The target was translation initiation factor IF-3 from Bacteria candidate phyla, possibly a single domain of it.

Target sequence: MTLRARINNQIRVPEVRVIDDAGKMVGIMKTEEALALAREKEVDLVEISPQAKPPVVKLLNYDKYRYQQEKAAQEAKKKVKKVTMKGIRLSIRIGEHDLNFKSKQTVEFVQEGNKVKVDVVMRGREQAHPELAFDLIKKFQSLITIPFIKEAGPTKMGNTVSIIIGPQSK

Starting nanobody, numbered sequentially rather than by an antibody scheme: QVQLQESGGGLVQPGGSLRLSCAASGTISINTSMGWYRQAPGKERELVASIFSLGGTYYAESVEGRFTISRDNVKNTLYLQMNSLKPEDTAMYYCRDRSYGSWGQGTQVTVSS

Folding the sequences together gives this model.
Amino acid sequence: MTLRARINNQIRVPEVRVIDDAGKMVGIMKTEEALALAREKEVDLVEISPQAKPPVVKLLNYDKYRYQQEKAAQEAKKKVKKVTMKGIRLSIRIGEHDLNFKSKQTVEFVQEGNKVKVDVVMRGREQAHPELAFDLIKKFQSLITIPFIKEAGPTKMGNTVSIIIGPQSK
Amino acid sequence: QVQLQESGGGLVQPGGSLRLSCAASGTISINTSMGWYRQAPGKERELVASIFSLGGTYYAESVEGRFTISRDNVKNTLYLQMNSLKPEDTAMYYCRDRSYGSWGQGTQVTVSS
């Protein structure tokens, strides 16, 4: 089923129920007669209820109708939540101030409904001590002051230990 | 040949009524899409009312609720009942077979106080 209404000669059924721009019923007529009426009035014939028997069409300005349909679709789209994955990177040697700052960022992301991937990146000789990265992940979790779900991890892949956390749904 | 003959026009006071008739030739059925049009002096001809082959009707906003289009298939005649007439309804009124595009010669309606 298309999101765009059929108009004018795209309406191929033999009979239609016609409504004028004010919403008053004109009646059931042959589609050719409805098209002729639309031409005389210098408006379009727009199919508004294709599932009706016979289908319902309306005499109206197509550009105005399309604008109204696009506006309604935009309003419906605004009601759909955005859910994204946000990234937070930590280094093994992160200072206490920066760690707290990033924990607050993580809280904000989770409160907004996002998932957060927290990566601890080990560099050089740090890779010999992955337990430090796991410890940091554990410490970071203790700084998250709101309810959350661990969706994945902690998992080591290469030089990175990662966890994915998200909002606790009810 | 197809002919459409209007009658029933005349002079009437505001608030009065008239019934216009449009007789079609005996070989042509008025069961097709039919219409009444009018043309005031210095203005373009405009659609007043239509009746469609399946019985639906259309009225211009200026006459809605005051005019009624109908037909009698036995007499092969189209009608326009005009009530609550106003001076702005003054015009030459034409019957038209919308399928073939035939026009009548018109009947004058004059609404004068």

All structures and effects described here were computed, and none was measured by experiment.

The first mutant carried Y58I, in the nanobody's CDR2. Y58 lay against V26, L37 and K41 of the target and hydrogen-bonded to K41. For Y58I, predicted binding was lower, and the starting design remained the current lead. The mutant had no reliable docked position. Isoleucine is still hydrophobic, but it probably lacked the reach and the hydroxyl that let tyrosine span a strand and a helix of the target.

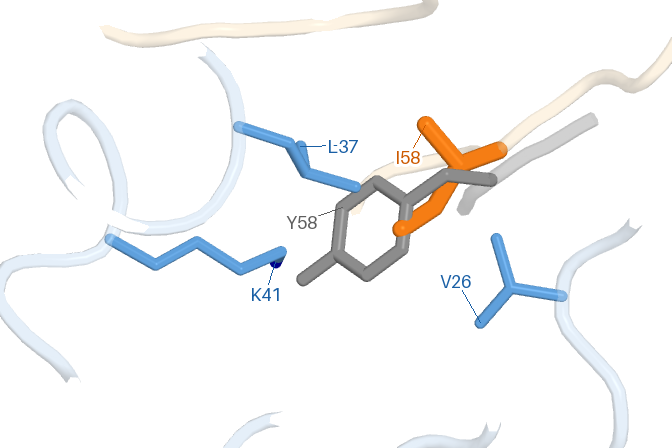
Y58I beside target V26, L37 and K41, with the old side chain in gray, the new one in orange and target residues in blue. Only one of the repeated predictions is pictured each time, with dashes for its possible hydrogen bonds; a bond that most other predictions lack is treated as absent in the text.

The next mutant combined G56Y in CDR2 with R96L in CDR3. G56 only grazed target V26 and I28, while R96 formed a salt bridge with target E40. In the model, this variant seemed to bind less strongly than the current lead, and it could not be placed with confidence. A tyrosine may have been too big so close to the target strand, and leucine could not pair with a carboxylate. Either swap could have been responsible.

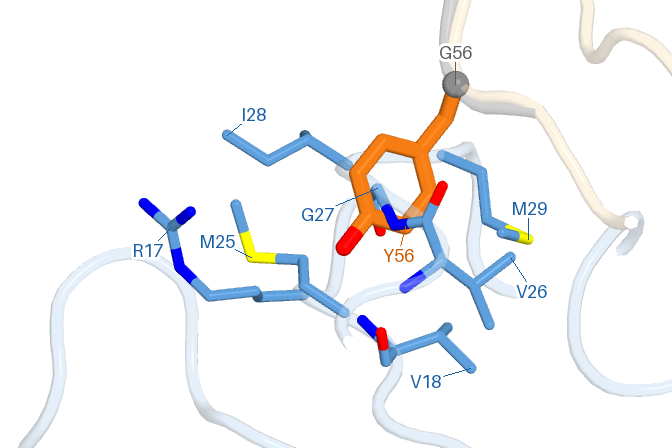
G56Y, superposed on the lead's pose, beside the target stretch from M25 to M29.

T57W and Y58N changed neighbors in CDR2. T57 made only glancing contact with target V26, whereas Y58 bridged V26, L37 and K41. If these swaps went ahead, the current lead was expected to remain the better binder. No dependable complex emerged. Asparagine can hydrogen-bond but is short and has no ring, which may have cost the packing at 58, although the bulky tryptophan could also have interfered.

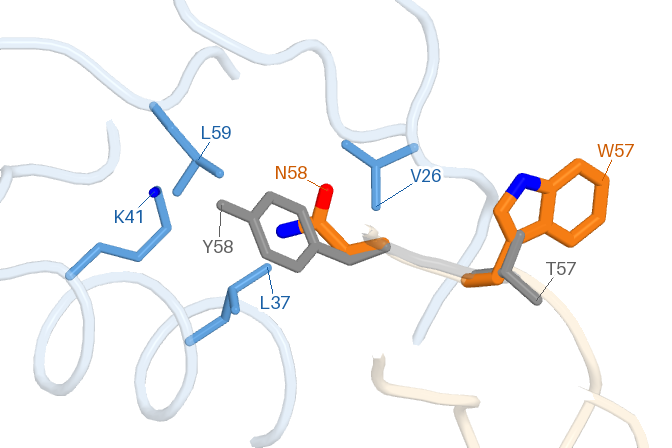
T57W and Y58N, superposed on the lead's pose, with target V26, L37 and K41.

L54I in CDR2 was paired with R98L in CDR3. L54 rested on target E15, I28 and M29, and R98, like R96, was salt-bridged to E40. For this pair, computed binding was lower, and the binding mode was uncertain. Losing a positive charge beside E40 was a plausible cause, but isoleucine branches closer to the backbone than leucine and may also have fitted poorly.

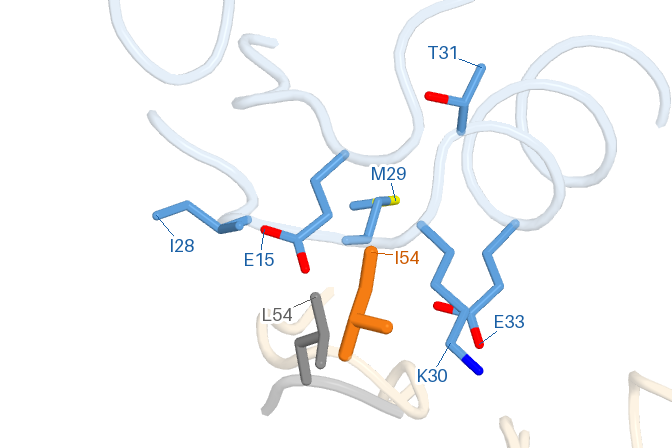
L54I, superposed on the lead's pose, near target E15, I28 and M29.

Another mutant brought together S29D in CDR1 and L54G. S29 had no consistent contact with the target, while L54 covered the strand residues E15, I28 and M29. The variant appeared to bind less strongly than the current lead in the prediction, which gave no trustworthy placement. Removing the leucine side chain was the more obvious suspect, though this mutant could not exclude an effect of the added charge.

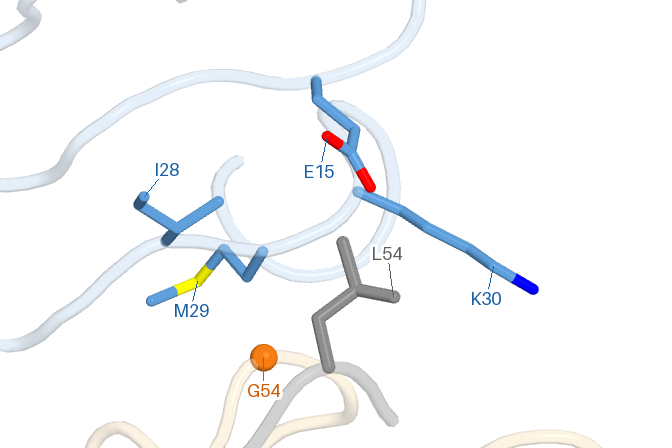
L54G with target E15, I28, M29 and K30.

F52W and L54D both fell in CDR2. F52 sat against target M29, E33 and L37, and L54 shared M29 with it. Had these swaps been adopted, the current lead would have been predicted to bind better than the result. The mutant found no convincing pose. Aspartate would have put a negative charge near target E15 and against nonpolar side chains, and tryptophan may have overfilled the phenylalanine's space.

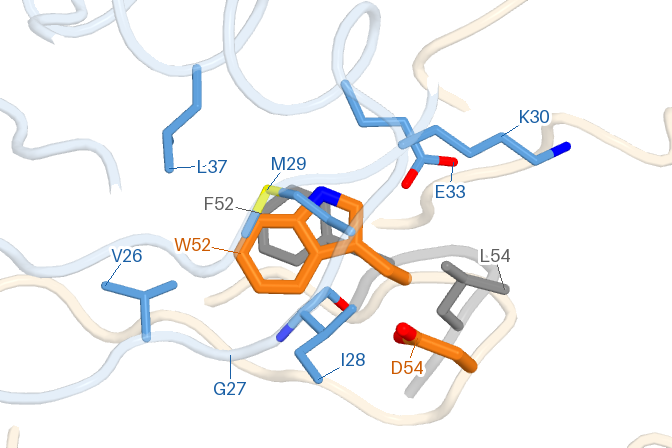
F52W and L54D, superposed on the lead's pose, with target I28, M29, E33 and L37.

F52W was then combined with L54I, keeping both positions hydrophobic where the original residues met around target M29. Modelled binding was lower for this pair, again without a well-defined complex. Hydrophobicity alone was evidently not enough, which suggested that shape mattered here. Neither swap was tested singly, so the blame could not be assigned.

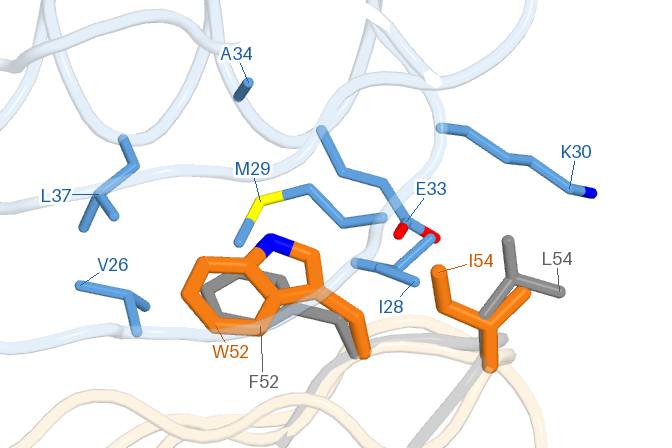
F52W and L54I, superposed on the lead's pose, with target I28, M29, E33 and L37.

S53T added a methyl group in CDR2, where S53 hydrogen-bonded to target E33 through both backbone and side chain. It seemed from the prediction that the variant bound about as strongly as the current lead, which was retained. T53 preserved the bonds to E33 and also leaned on target K30. The shared hydroxyl probably explained the tolerance, while the extra contact brought no clear gain.

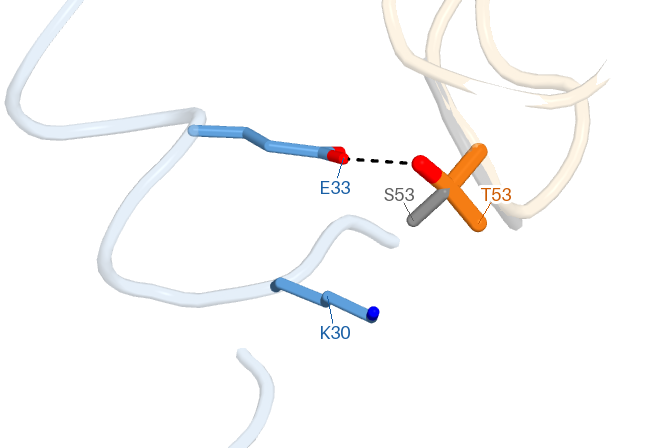
S53T next to target K30 and E33.

S33D changed a CDR1 serine that lay against the target's own E33. If S33D went ahead, the current lead was expected to stay the stronger binder. The mutant could not be docked reliably. The likeliest reason was repulsion, since the swap would have set one carboxylate beside another.

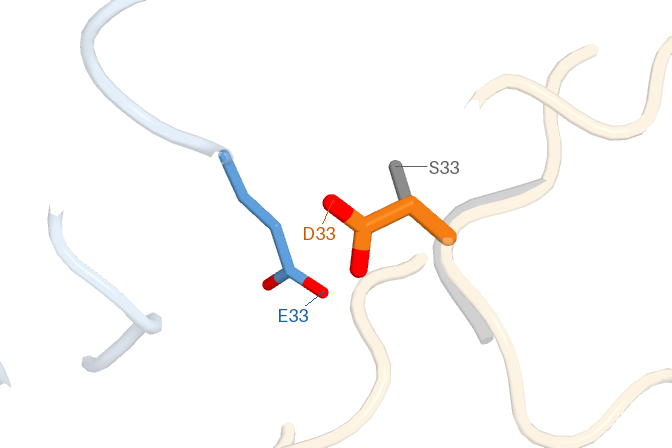
S33D, superposed on the lead's pose, beside target E33.

L54G was also made alone, removing the side chain that touched target E15, I28 and M29. For this swap, predicted binding was lower, and the model settled on no credible pose. L54G was therefore enough to do harm without S29D. Glycine presumably left the strand surface uncovered and may also have loosened the loop.

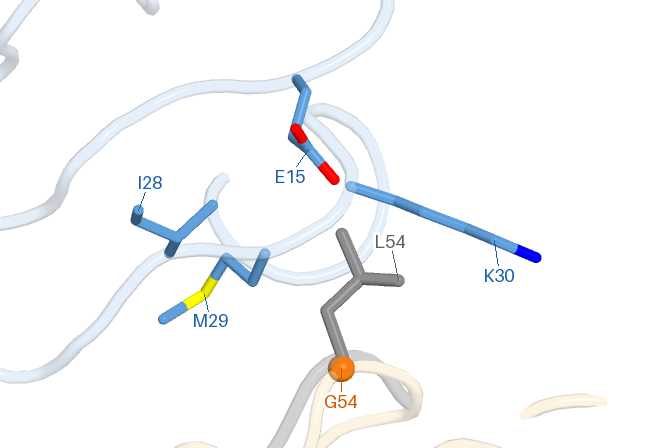
L54G alone, with target E15, I28, M29 and K30.

R98K exchanged one basic residue for another in CDR3, at a salt bridge with target E40. The variant appeared to bind more strongly than the current lead in the model, and it became the new lead. K98 kept the salt bridge, and the nanobody's F52 gained contact with target V26. Lysine's slimmer tip may have allowed better seating, but the contacts did not establish the cause.

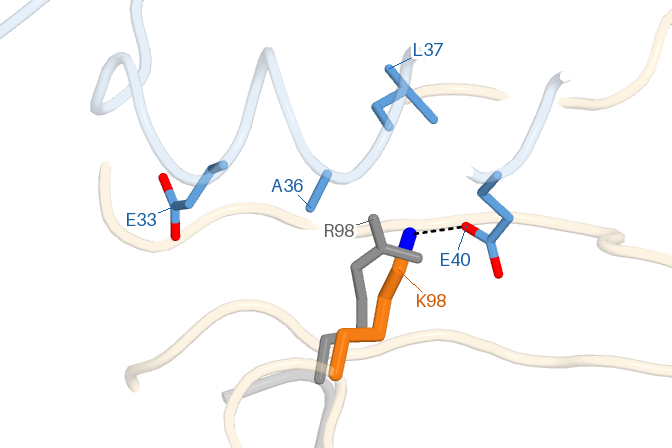
R98K near target E33, A36, L37 and E40.

Y58W was made on this R98K background, where Y58 touched target D20 as well as V26, L37 and K41, still with its hydrogen bond to K41. With Y58W in place, the mutant was predicted to be outperformed by the current lead. W58 still packed against V26, L37 and K41, but the hydrogen bond and the D20 contact were gone. Unlike the isoleucine and asparagine mutants, it retained a defined pose. This suggested that an aromatic ring supported the packing and that tyrosine's hydroxyl added something more.

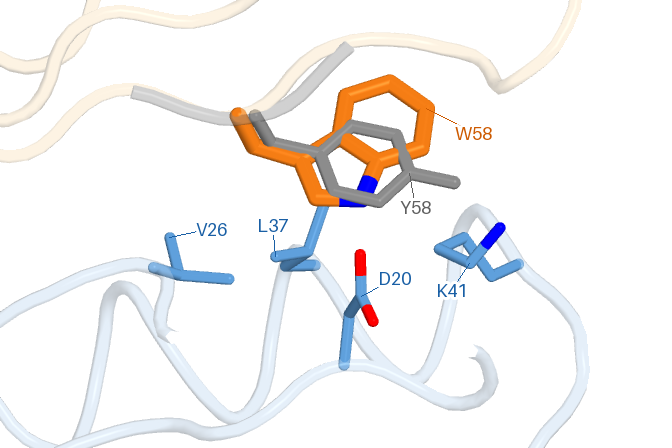
Y58W among target D20, V26, L37 and K41.

S53G and Y58R altered the CDR2 residues that hydrogen-bonded to target E33 and K41, respectively. For this mutant, computed binding was far lower, with no reliable arrangement of the two chains. Glycine removed the hydroxyl facing E33, while arginine replaced the ring with a positive charge near K41. Both could have hurt, and their shares could not be separated.

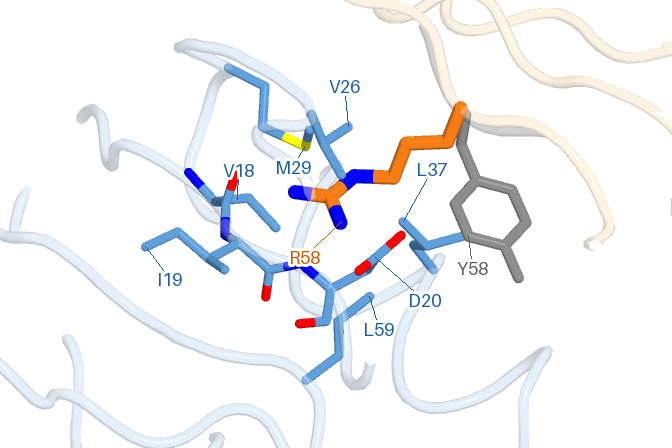
Y58R, superposed on the lead's pose, near target D20, V26, M29 and L37.

T57V in CDR2 came with Y100R in CDR3. T57 just brushed target V26, and Y100 made no persistent contact. It seemed that this variant bound more strongly than the current lead in the prediction, so both swaps were carried forward. V57 formed a backbone-to-backbone hydrogen bond with V26, while R100 still had no lasting partner. Valine favors an extended backbone and may have helped align CDR2 with the target strand. A longer-range effect of the arginine's charge was also possible, so neither swap could take sole credit.

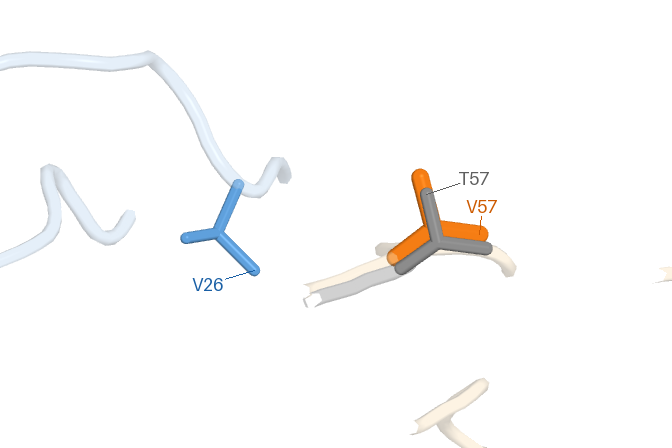
T57V alongside target V26.

S53T was tried on this background together with G56S. S53 was hydrogen-bonded to target E33, and G56 lightly touched V26, G27 and I28. If the pair went ahead, the current lead was expected to be outperformed, and the mutant took its place. T53 again held E33 and touched K30. S56 settled against V26 and G27 and hydrogen-bonded to the backbone of I28, although the F52 contact and the V57 backbone bond with V26 were both lost. Because S53T alone had been neutral in the starting design, G56S was the likelier source of the gain, though it was never isolated. Serine was probably small enough to fit against the strand while offering it a hydroxyl.

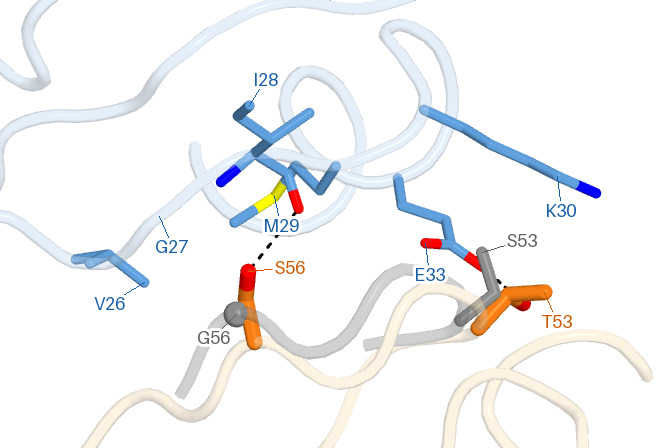
G56S and S53T with target V26, G27, I28, K30 and E33.

That mutant was the best of the run. It carried S53T, G56S, T57V, R98K and Y100R, had a confidently modelled interface, and was predicted to bind far better than the starting design.

Final nanobody sequence: QVQLQESGGGLVQPGGSLRLSCAASGTISINTSMGWYRQAPGKERELVASIFTLGSVYYAESVEGRFTISRDNVKNTLYLQMNSLKPEDTAMYYCRDKSRGSWGQGTQVTVSS

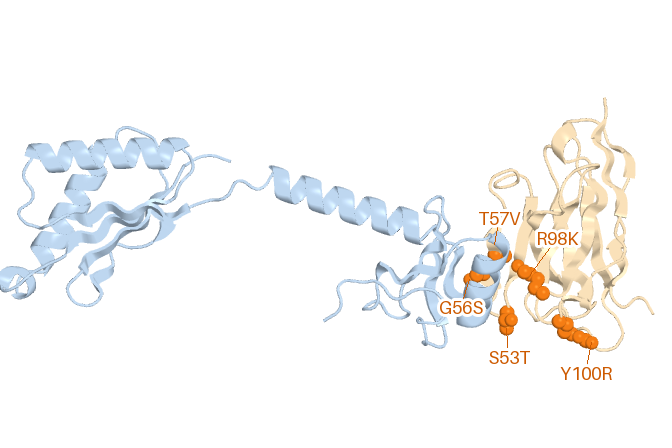
The whole final complex, with the target in pale blue, the nanobody in pale orange and the side chains that differ from the start as orange spheres.

Overall, the predictions favored a binder whose CDR2 covered the target's V26 to K30 strand and the adjacent helix. Tyrosine was preferred at binder position 58, packing on V26 and L37 and hydrogen-bonding to K41. F52 and L54 supplied hydrophobic cover around target M29, with leucine the best residue tried at 54 and F52 never changed alone. Small hydroxyl side chains suited the polar contacts: serine or threonine at 53 for target E33, and probably serine at 56 for the I28 backbone. V57 and R100 were favored as a pair, although the final contacts did not explain why.

Around target E40, the favored designs kept positive charges at binder positions 96 and 98, with lysine preferred to arginine at 98. Framework Y37 also hydrogen-bonded to E40 and framework E64 paired with target K24, though neither was varied. The predictions argued most directly against an acid at binder position 33, glycine at 54 and replacing Y58. On the weaker evidence of double mutants, they also discouraged bulky aromatics at 56 and 57, tryptophan at 52, isoleucine or aspartate at 54, glycine at 53, and removing either positive charge facing E40.